Biochemist: Which surface of the target, a bacterial DUF427 domain-containing protein, does this 90-residue minibinder cover?

Target: MSDKSHKATAYLDDKVIAKTDAAVFLEGNYYFPKEDVSLDYFGESSRTYTCPWKGLANYKHLQVDGKVVEDAAWTYQAPSKAAEEITGHIAFDQSLGIRVVAEA

Starting binder: MSPEEREEYFDFLEEEAEELVRRLAREYPEFSEEERRAFLEKLRRSIRAMREAARRGDLERSRELMNEFYRMVLRYHEKYPDVVRPFIRP

A model of the two together, with the target as the first chain:
């Protein structure tokens, strides 16, 4: 099974915040296609991370039901060719009360 | 990634694997010396396989093995989240 076809569901405090049949697993993170994530849940952050091989990631805040979880997610809008399959996808920081449950 | 960048990445993973096991040992006394050695050897073997596949040009296999490496690490996430989460980066 390819690493591009995982069913995955992301939860914040038992609320479903994203669900997809097509998550990409890369370096321990599940990357959700942009079309499977509600943009209403996100605020823009000025924080970035630069991966030595994937490139520049931009963080997003998660805003759900009056709660804000700062820098809870990230996306690579222009990753390296080696990581092109995650272009525009959203991954979540599971250390911040976000749980991702996935199937193979 | 260039061949040189891939080698640097594998070197980085080796350092991370050693640190992960040291932290598990330090913070969780139930993680025995035998378990530590076995887990570290599994991680090291996985990194060697990734490196060998990349060196022969089988980059798809190297990627599959990289994801298997992270799945091994993630098996400890629910029990030891404070140790495991820092090794899972964007």
């Amino acid at each position: 099974m390819s690493d591009k076809s995982h069913k995955a569901t992301a939860y914040l405090d038992d609320k479903v915040i994203a669900k997809t049949d097509a998550a990409v697993f890369l370096e321990g993170n599940y990357y959700f296609p942009k079309e499977d994530v509600s943009l209403d849940y996100f605020g823009e952050s000025s924080r970035t991370y630069t991966c030595p091989w994937k490139g520049l990631a931009n963080y997003k805040h998660l805003q759900v039901d009056g709660k804000v979880v700062e820098d809870a997610a990230w996306t690579y809008q222009a990753p390296s060719k080696a990581a092109e399959e995650i272009t525009g996808h959203i991954a979540f920081d599971q250390s911040l009360g976000i749980r991702v449950v996935a199937e193979a | 990634m260039s061949p040189e960048e891939r080698e640097e990445y594998f070197d980085f993973l080796e350092e991370e694997a050693e640190e992960l096991v040291r932290r598990l040992a330090r913070e969780y006394p139930e993680f025995s010396e035998e378990e530590r050695r076995a887990f570290l050897e599994k991680l090291r073997r996985s990194i060697r396989a990734m490196r060998e596949a990349a060196r022969r040009g089988d980059l798809e296999r190297s990627r599959e093995l990289m994801n298997e490496f992270y799945r091994m690490v993630l098996r400890y996430h629910e029990k030891y989240p404070d140790v495991v989460r820092p090794f899972i980066r964007p």

Structural biologist: Mainly the stretch from F25 to Y30, where a loop joins two strands, and a neighbouring aromatic patch including Y49, W53 and W74. The binder's third helix lies across the first, while its Y9 and C-terminal tail reach the second. Every structure and binding change here is computed, not measured in the lab.

Biochemist: Can you tell me whether Y70E improves the binder's affinity?

Structural biologist: No, predicted affinity drops sharply. Y70, in the third helix, rests against the target's F25, E27 and G28. With glutamate, no reliable complex emerges. Losing the ring and putting an acid beside E27 could both hurt. The starting design remains the incumbent, our best so far.

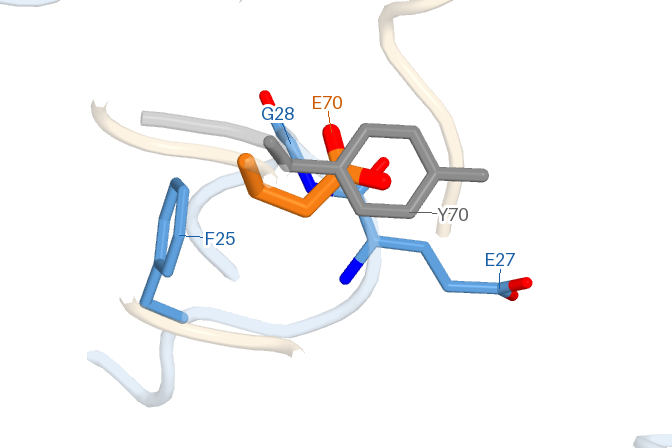
Y70E laid onto the earlier design's pose by target F25, E27 and G28, with the old side chain gray, the new one orange and target residues blue. The close-ups each come from a single predicted structure, whose polar contacts are dashed; a bond that most other predictions lack is treated as absent in the text.

Biochemist: Is binding preserved, improved or reduced following H77V+P86A?

Structural biologist: Improved, in the prediction. These positions, in the third and fourth helices, have no consistent target contact before or after. The binder's R85 gains a hydrogen bond to the target's Q94 and leaves S95. The benefit may be indirect, and I can't assign it to either mutation. Both go into the new incumbent.

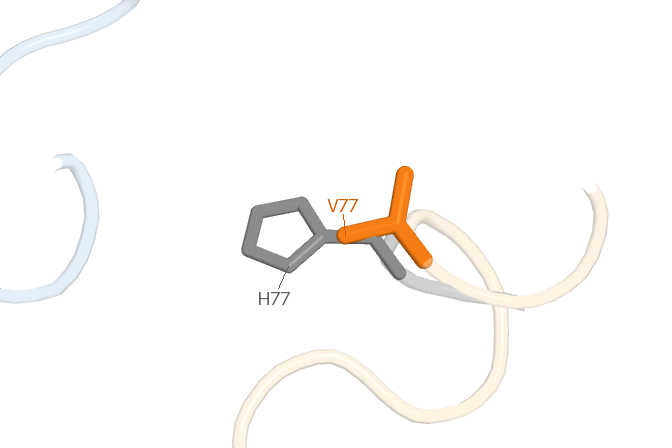
H77V, with no target residue close enough to draw.

Biochemist: Briefly, L74R+P90M and binding?

Structural biologist: The pair is predicted to impair it severely. L74, in the third helix, covers the target's F25 and G28. The terminal P90 nestles against the target's Y49 and W74, its backbone hydrogen-bonding to K54 and Y76. This candidate has no trustworthy pose. A charge on a nonpolar patch or the loss of proline's ring could be responsible.

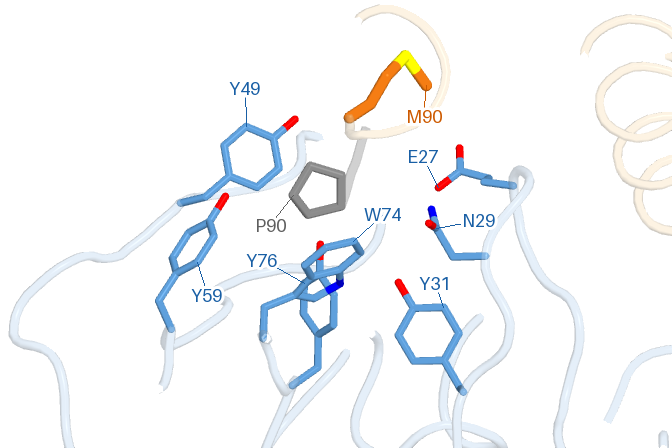
P90M among target residues including Y49, Y59, W74 and Y76.

Biochemist: Would I regret ordering R89Y?

Structural biologist: Not really; predicted binding is about unchanged. This tail residue hydrogen-bonds to the target's N29 through its backbone, which tyrosine does just as arginine does. That probably explains the tolerance. The incumbent keeps R89.

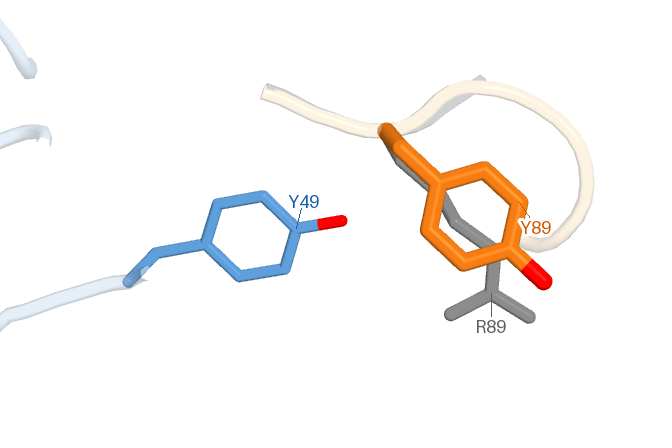
R89Y near target Y49.

Biochemist: Is binding enhanced by Y9R+Y70W+I88V?

Structural biologist: No, it's predicted to be greatly diminished. In the first helix, R9 replaces tyrosine's hydrogen bond to the target's E27 with a salt bridge and still meets W53. W70 retains the target's F25, E27 and G28, and V88 in the tail retains G28. With so much preserved, the contacts don't explain the loss.

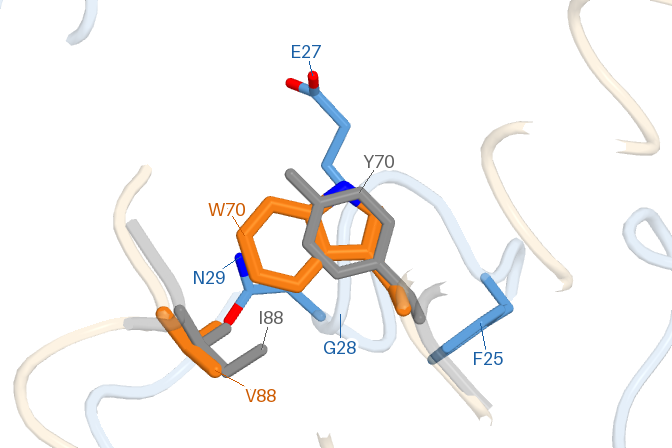
Y70W and I88V beside target F25, E27, G28 and N29.

Biochemist: Does R63N+M66K improve affinity?

Structural biologist: No, computed affinity is roughly steady. In the third helix, R63 touches the target's L26, hydrogen-bonds to the A82 backbone and forms a salt bridge with E85. Asparagine gives all that up, while K66 lies against the target's E27 as methionine does. Either R63's contacts are dispensable or lysine near an acid compensates. Neither mutation is kept.

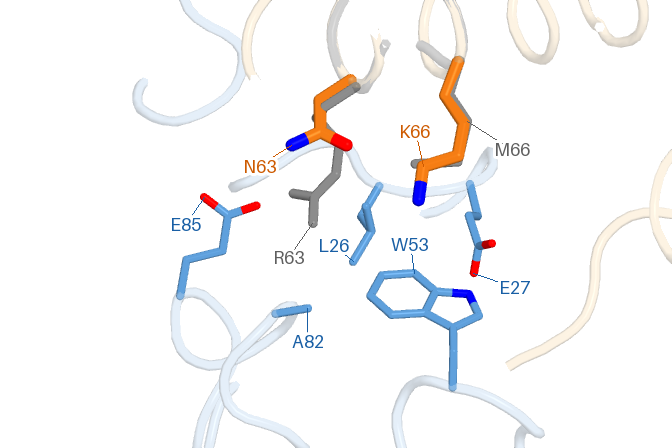
R63N and M66K with target L26, E27, W53, A82 and E85.

Biochemist: Does E64N preserve, improve or reduce binding?

Structural biologist: It's predicted to preserve it. Although position 64 is in the third helix, neither side chain engages the target consistently, so removing the charge seems to matter little. The incumbent stands.

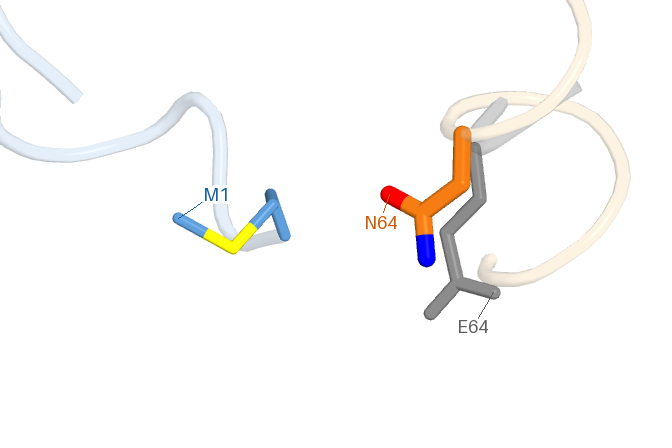
E64N near target M1.

Biochemist: In brief, E60Q+R63P+M66Q?

Structural biologist: They badly impair predicted binding. Position 60 stays clear of the target either way. P63 loses arginine's contacts and only grazes the target's D3, and Q66 lets go of E27. Since R63N+M66K is tolerated, I suspect proline distorts the third helix, though it isn't tested alone.

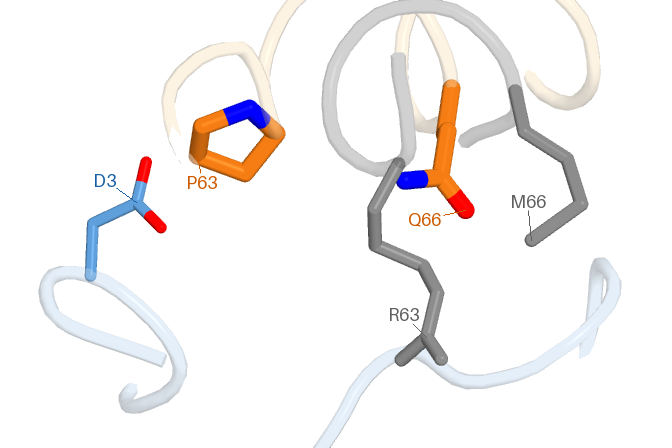
R63P and M66Q near target D3, with the old binder laid onto the new pose.

Biochemist: Is Y70N something I'd regret ordering?

Structural biologist: Probably; predicted binding gets much worse. Tyrosine's hold on the target's F25, E27 and G28 gives way to a complex that can't be placed with confidence. Asparagine is neutral, so charge alone is unlikely to explain Y70E. Both remove a broad aromatic surface.

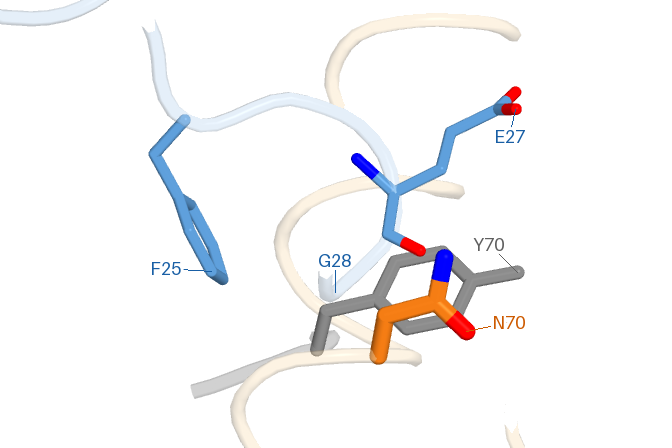
Y70N beside target F25, E27 and G28.

Biochemist: Does L74N+P90N enhance binding?

Structural biologist: No, the computed binding is far weaker. N74 only brushes the target's F25 and G28, and the binder's Y70 loses F25 too. N90 keeps the backbone bonds and the Y49 contact, and adds a hydrogen bond to the target's Y59, but leaves W74 as the tail rearranges. New polar contact apparently doesn't repay the lost nonpolar fit.

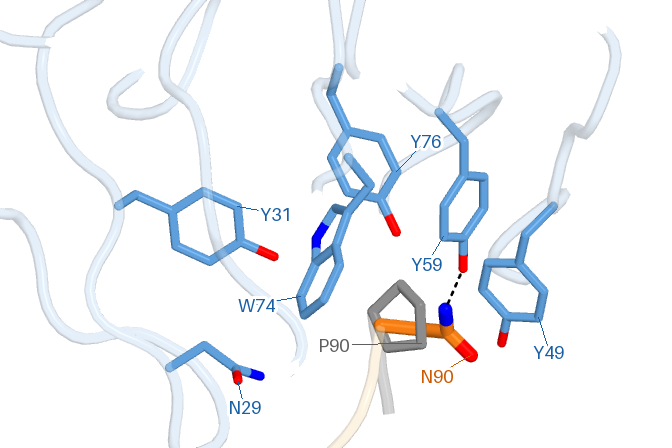
P90N among target residues including Y49, Y59, W74 and Y76.

Biochemist: Could you tell me whether N67G+L74S raises affinity?

Structural biologist: No, predicted affinity falls. In the incumbent, N67 of the third helix hydrogen-bonds to the target's D3 and leans on F25. Glycine loses that bond and hardly reaches F25, while S74 merely skims F25 and G28. Both leave F25 less covered, and glycine may also loosen the helix.

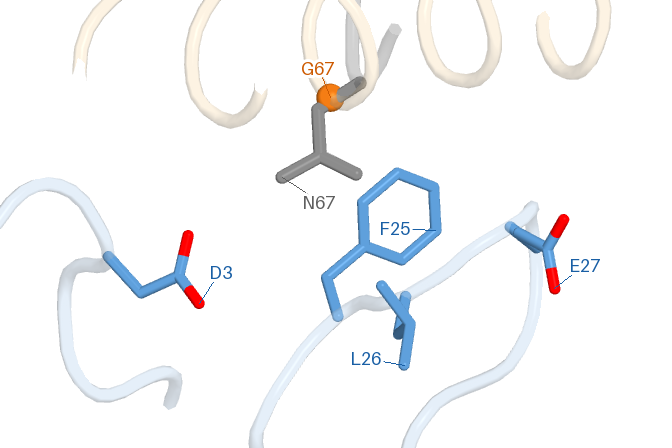
N67G with target D3, F25, L26 and E27.

Biochemist: After Y9R+L74Y+P90G, is binding preserved, improved or reduced?

Structural biologist: Heavily reduced, by prediction, with no dependable pose to inspect. The mutations disturb the binder's contacts with the target's E27 and W53, with F25 and G28, and with Y49 and W74. Tyrosine may crowd leucine's space, and glycine offers the aromatic patch no side chain, but I can't apportion the loss.

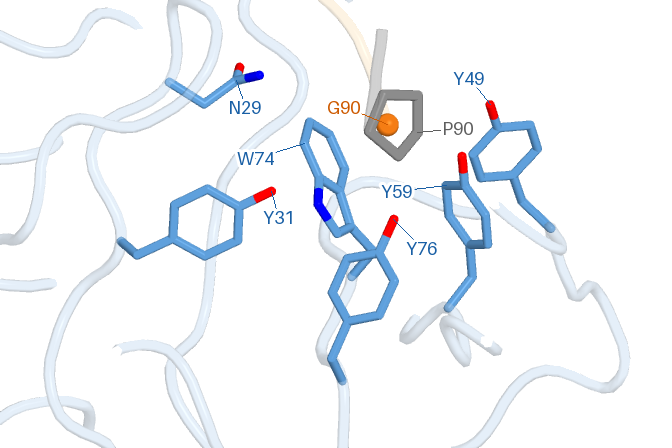
P90G among target residues including Y49, Y59, W74 and Y76.

Biochemist: Briefly, what does M66Q+Y70Q+R89E do to binding?

Structural biologist: It impairs it greatly in the model, which finds no convincing arrangement. M66 normally meets the target's E27, and R89's backbone holds N29. Losing the Y70 ring could suffice, judging by Y70E and Y70N, though the other mutations may contribute.

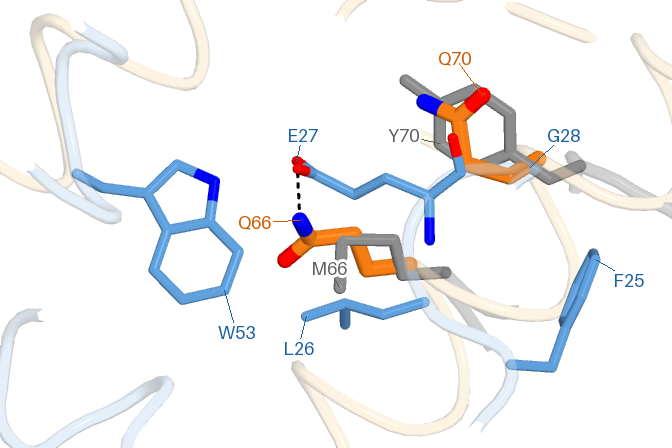
Y70Q and M66Q with target F25, L26, E27, G28 and W53.

Biochemist: Would I be sorry to have ordered N67F?

Structural biologist: Probably; binding is expected to worsen. Phenylalanine touches the target's F25 and reaches H6, but can't make asparagine's hydrogen bond to D3. I infer that this spot suits a small polar group better than a bulky ring.

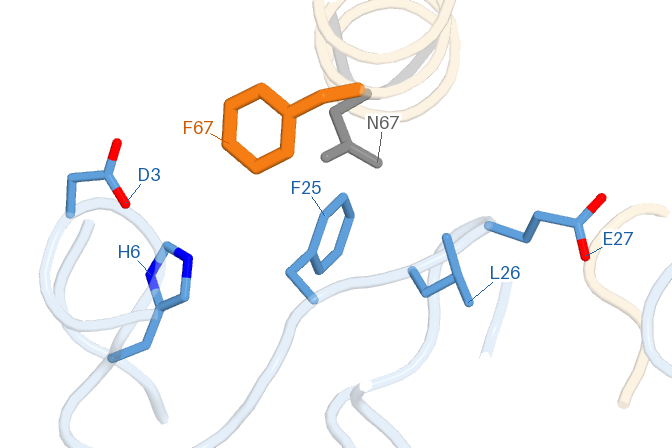
N67F with target D3, H6, F25, L26 and E27.

Biochemist: Is binding enhanced in the I88V+P90M candidate?

Structural biologist: No, predicted binding is much diminished. V88 still meets the target's G28 and takes over the backbone bond to N29 from the binder's R89. M90 touches the target's Y49, Y59 and W74 but loses the backbone bond to Y76, and the binder's Y70 slips off F25. Proline's rigidity may position the tail, although I88V could share the blame.

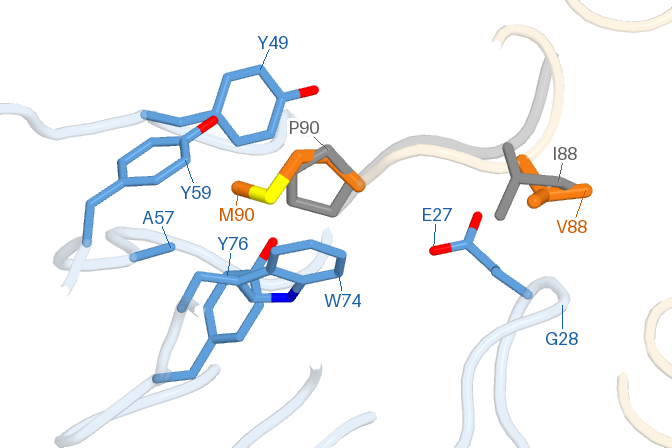
P90M and I88V with target residues including G28, Y49, Y59, W74 and Y76.

Biochemist: Can you say whether Y9N+N67Q+R71Q improves affinity?

Structural biologist: No, modelled affinity drops. N9 loses the target's E27 and W53, and Q67 keeps F25 but not D3. R71, in the third helix, touches the target's F25 and forms a salt bridge with D3; glutamine hydrogen-bonds to Y30 instead. The binder shifts, bringing its V77 and P81 against the target's S95, which apparently doesn't compensate.

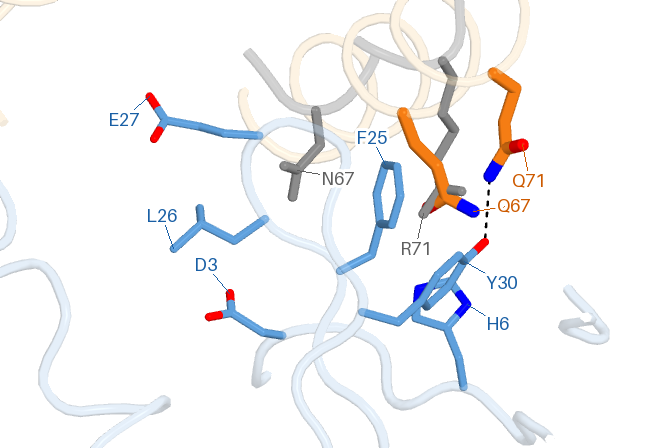
N67Q and R71Q with target residues including D3, F25 and Y30.

Biochemist: And with Y9F+N67E+R71E, is binding preserved, improved or reduced?

Structural biologist: Sharply reduced, the prediction says. F9 lacks the hydroxyl that bonds to the target's E27, and it loses W53. Both glutamates touch the target's F25 but neither holds D3, and the binder shifts similarly. Reversing the charge at 71 near an aspartate may contribute, but nothing isolates it.

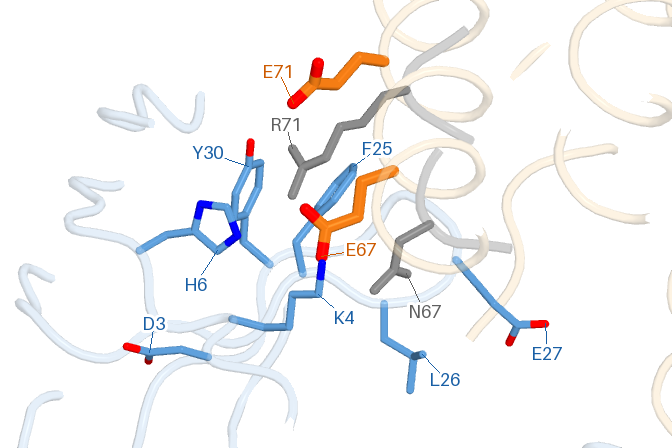
N67E and R71E with target residues including D3, F25 and Y30.

Biochemist: Briefly, E60D+R75D+Y80F and binding?

Structural biologist: They're predicted to improve it. Positions 60 and 75 are in the third helix and 80 is in the following loop, none with a persistent target contact before or after. The binder's R85 regains the target's S95, but so it does in several poorer candidates, so the contacts don't explain the gain. All three join the incumbent.

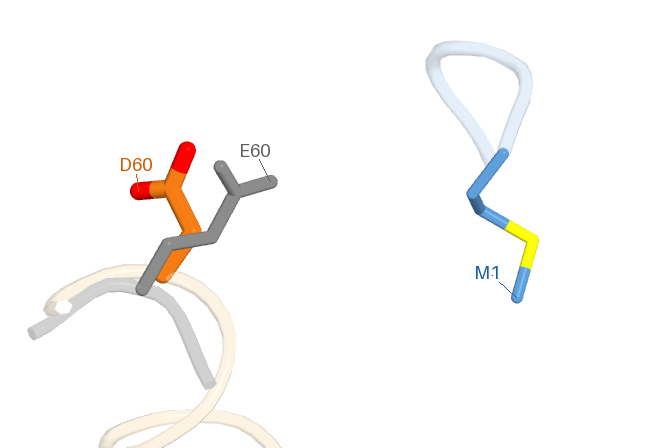
E60D near target M1.

Biochemist: Is N67D an order I'd regret?

Structural biologist: No, it improves predicted binding. In the current incumbent, N67 hydrogen-bonds to the target's F25 backbone. Aspartate gives up that bond but still lies against F25. The binder's R63 now bonds to that backbone instead of A82's, while its M66 leaves the target's E27. Perhaps the short acid, one helical turn away, helps orient R63. N67D is kept.

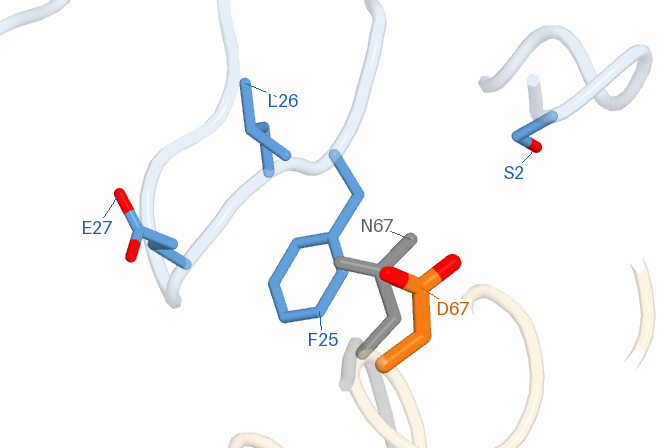
N67D with target S2, F25, L26 and E27.

Biochemist: Which design comes out best overall?

Structural biologist: That one, combining E60D+N67D+R75D+H77V+Y80F+P86A. It's predicted to bind far better than the start, with a confidently modelled interface in which D60 also hydrogen-bonds to the backbone of the target's M1.

Final binder: MSPEEREEYFDFLEEEAEELVRRLAREYPEFSEEERRAFLEKLRRSIRAMREAARRGDLDRSRELMDEFYRMVLDYVEKFPDVVRAFIRP

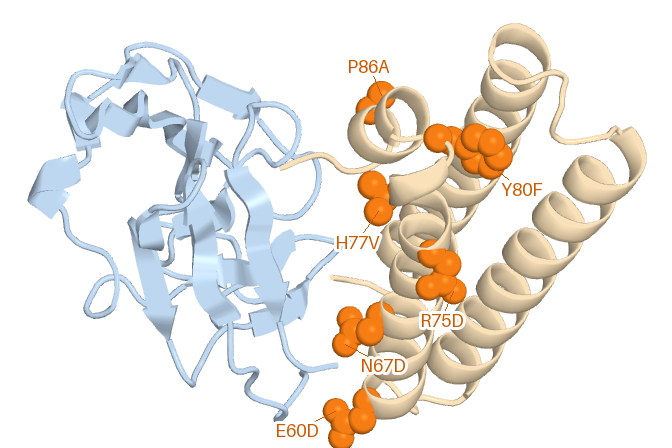
The whole final complex, with the target pale blue, the binder pale orange and the side chains that differ from the start as orange spheres.

Biochemist: So what does this target want from a binder?

Structural biologist: The predictions favor covering its F25, E27 and G28 with tyrosine at binder position 70, supported by nonpolar L74. They favor a tail ending in P90, fitted against the target's Y49 and W74, with I88 on G28. Y9 suits the target's E27 and W53, and R71 suits F25 and its polar neighbours. Only Y70 among these is tested alone, so the rest is less certain.

At binder position 67, they favor a short polar side chain, with aspartate ahead of asparagine and phenylalanine behind. Positions 64 and 89 each tolerate the substitution tried, and mutations outside the direct contacts can help. They argue against trading Y70's ring for a polar side chain and, more tentatively, against polar residues at 74, replacing P90, or putting proline or glycine in the third helix.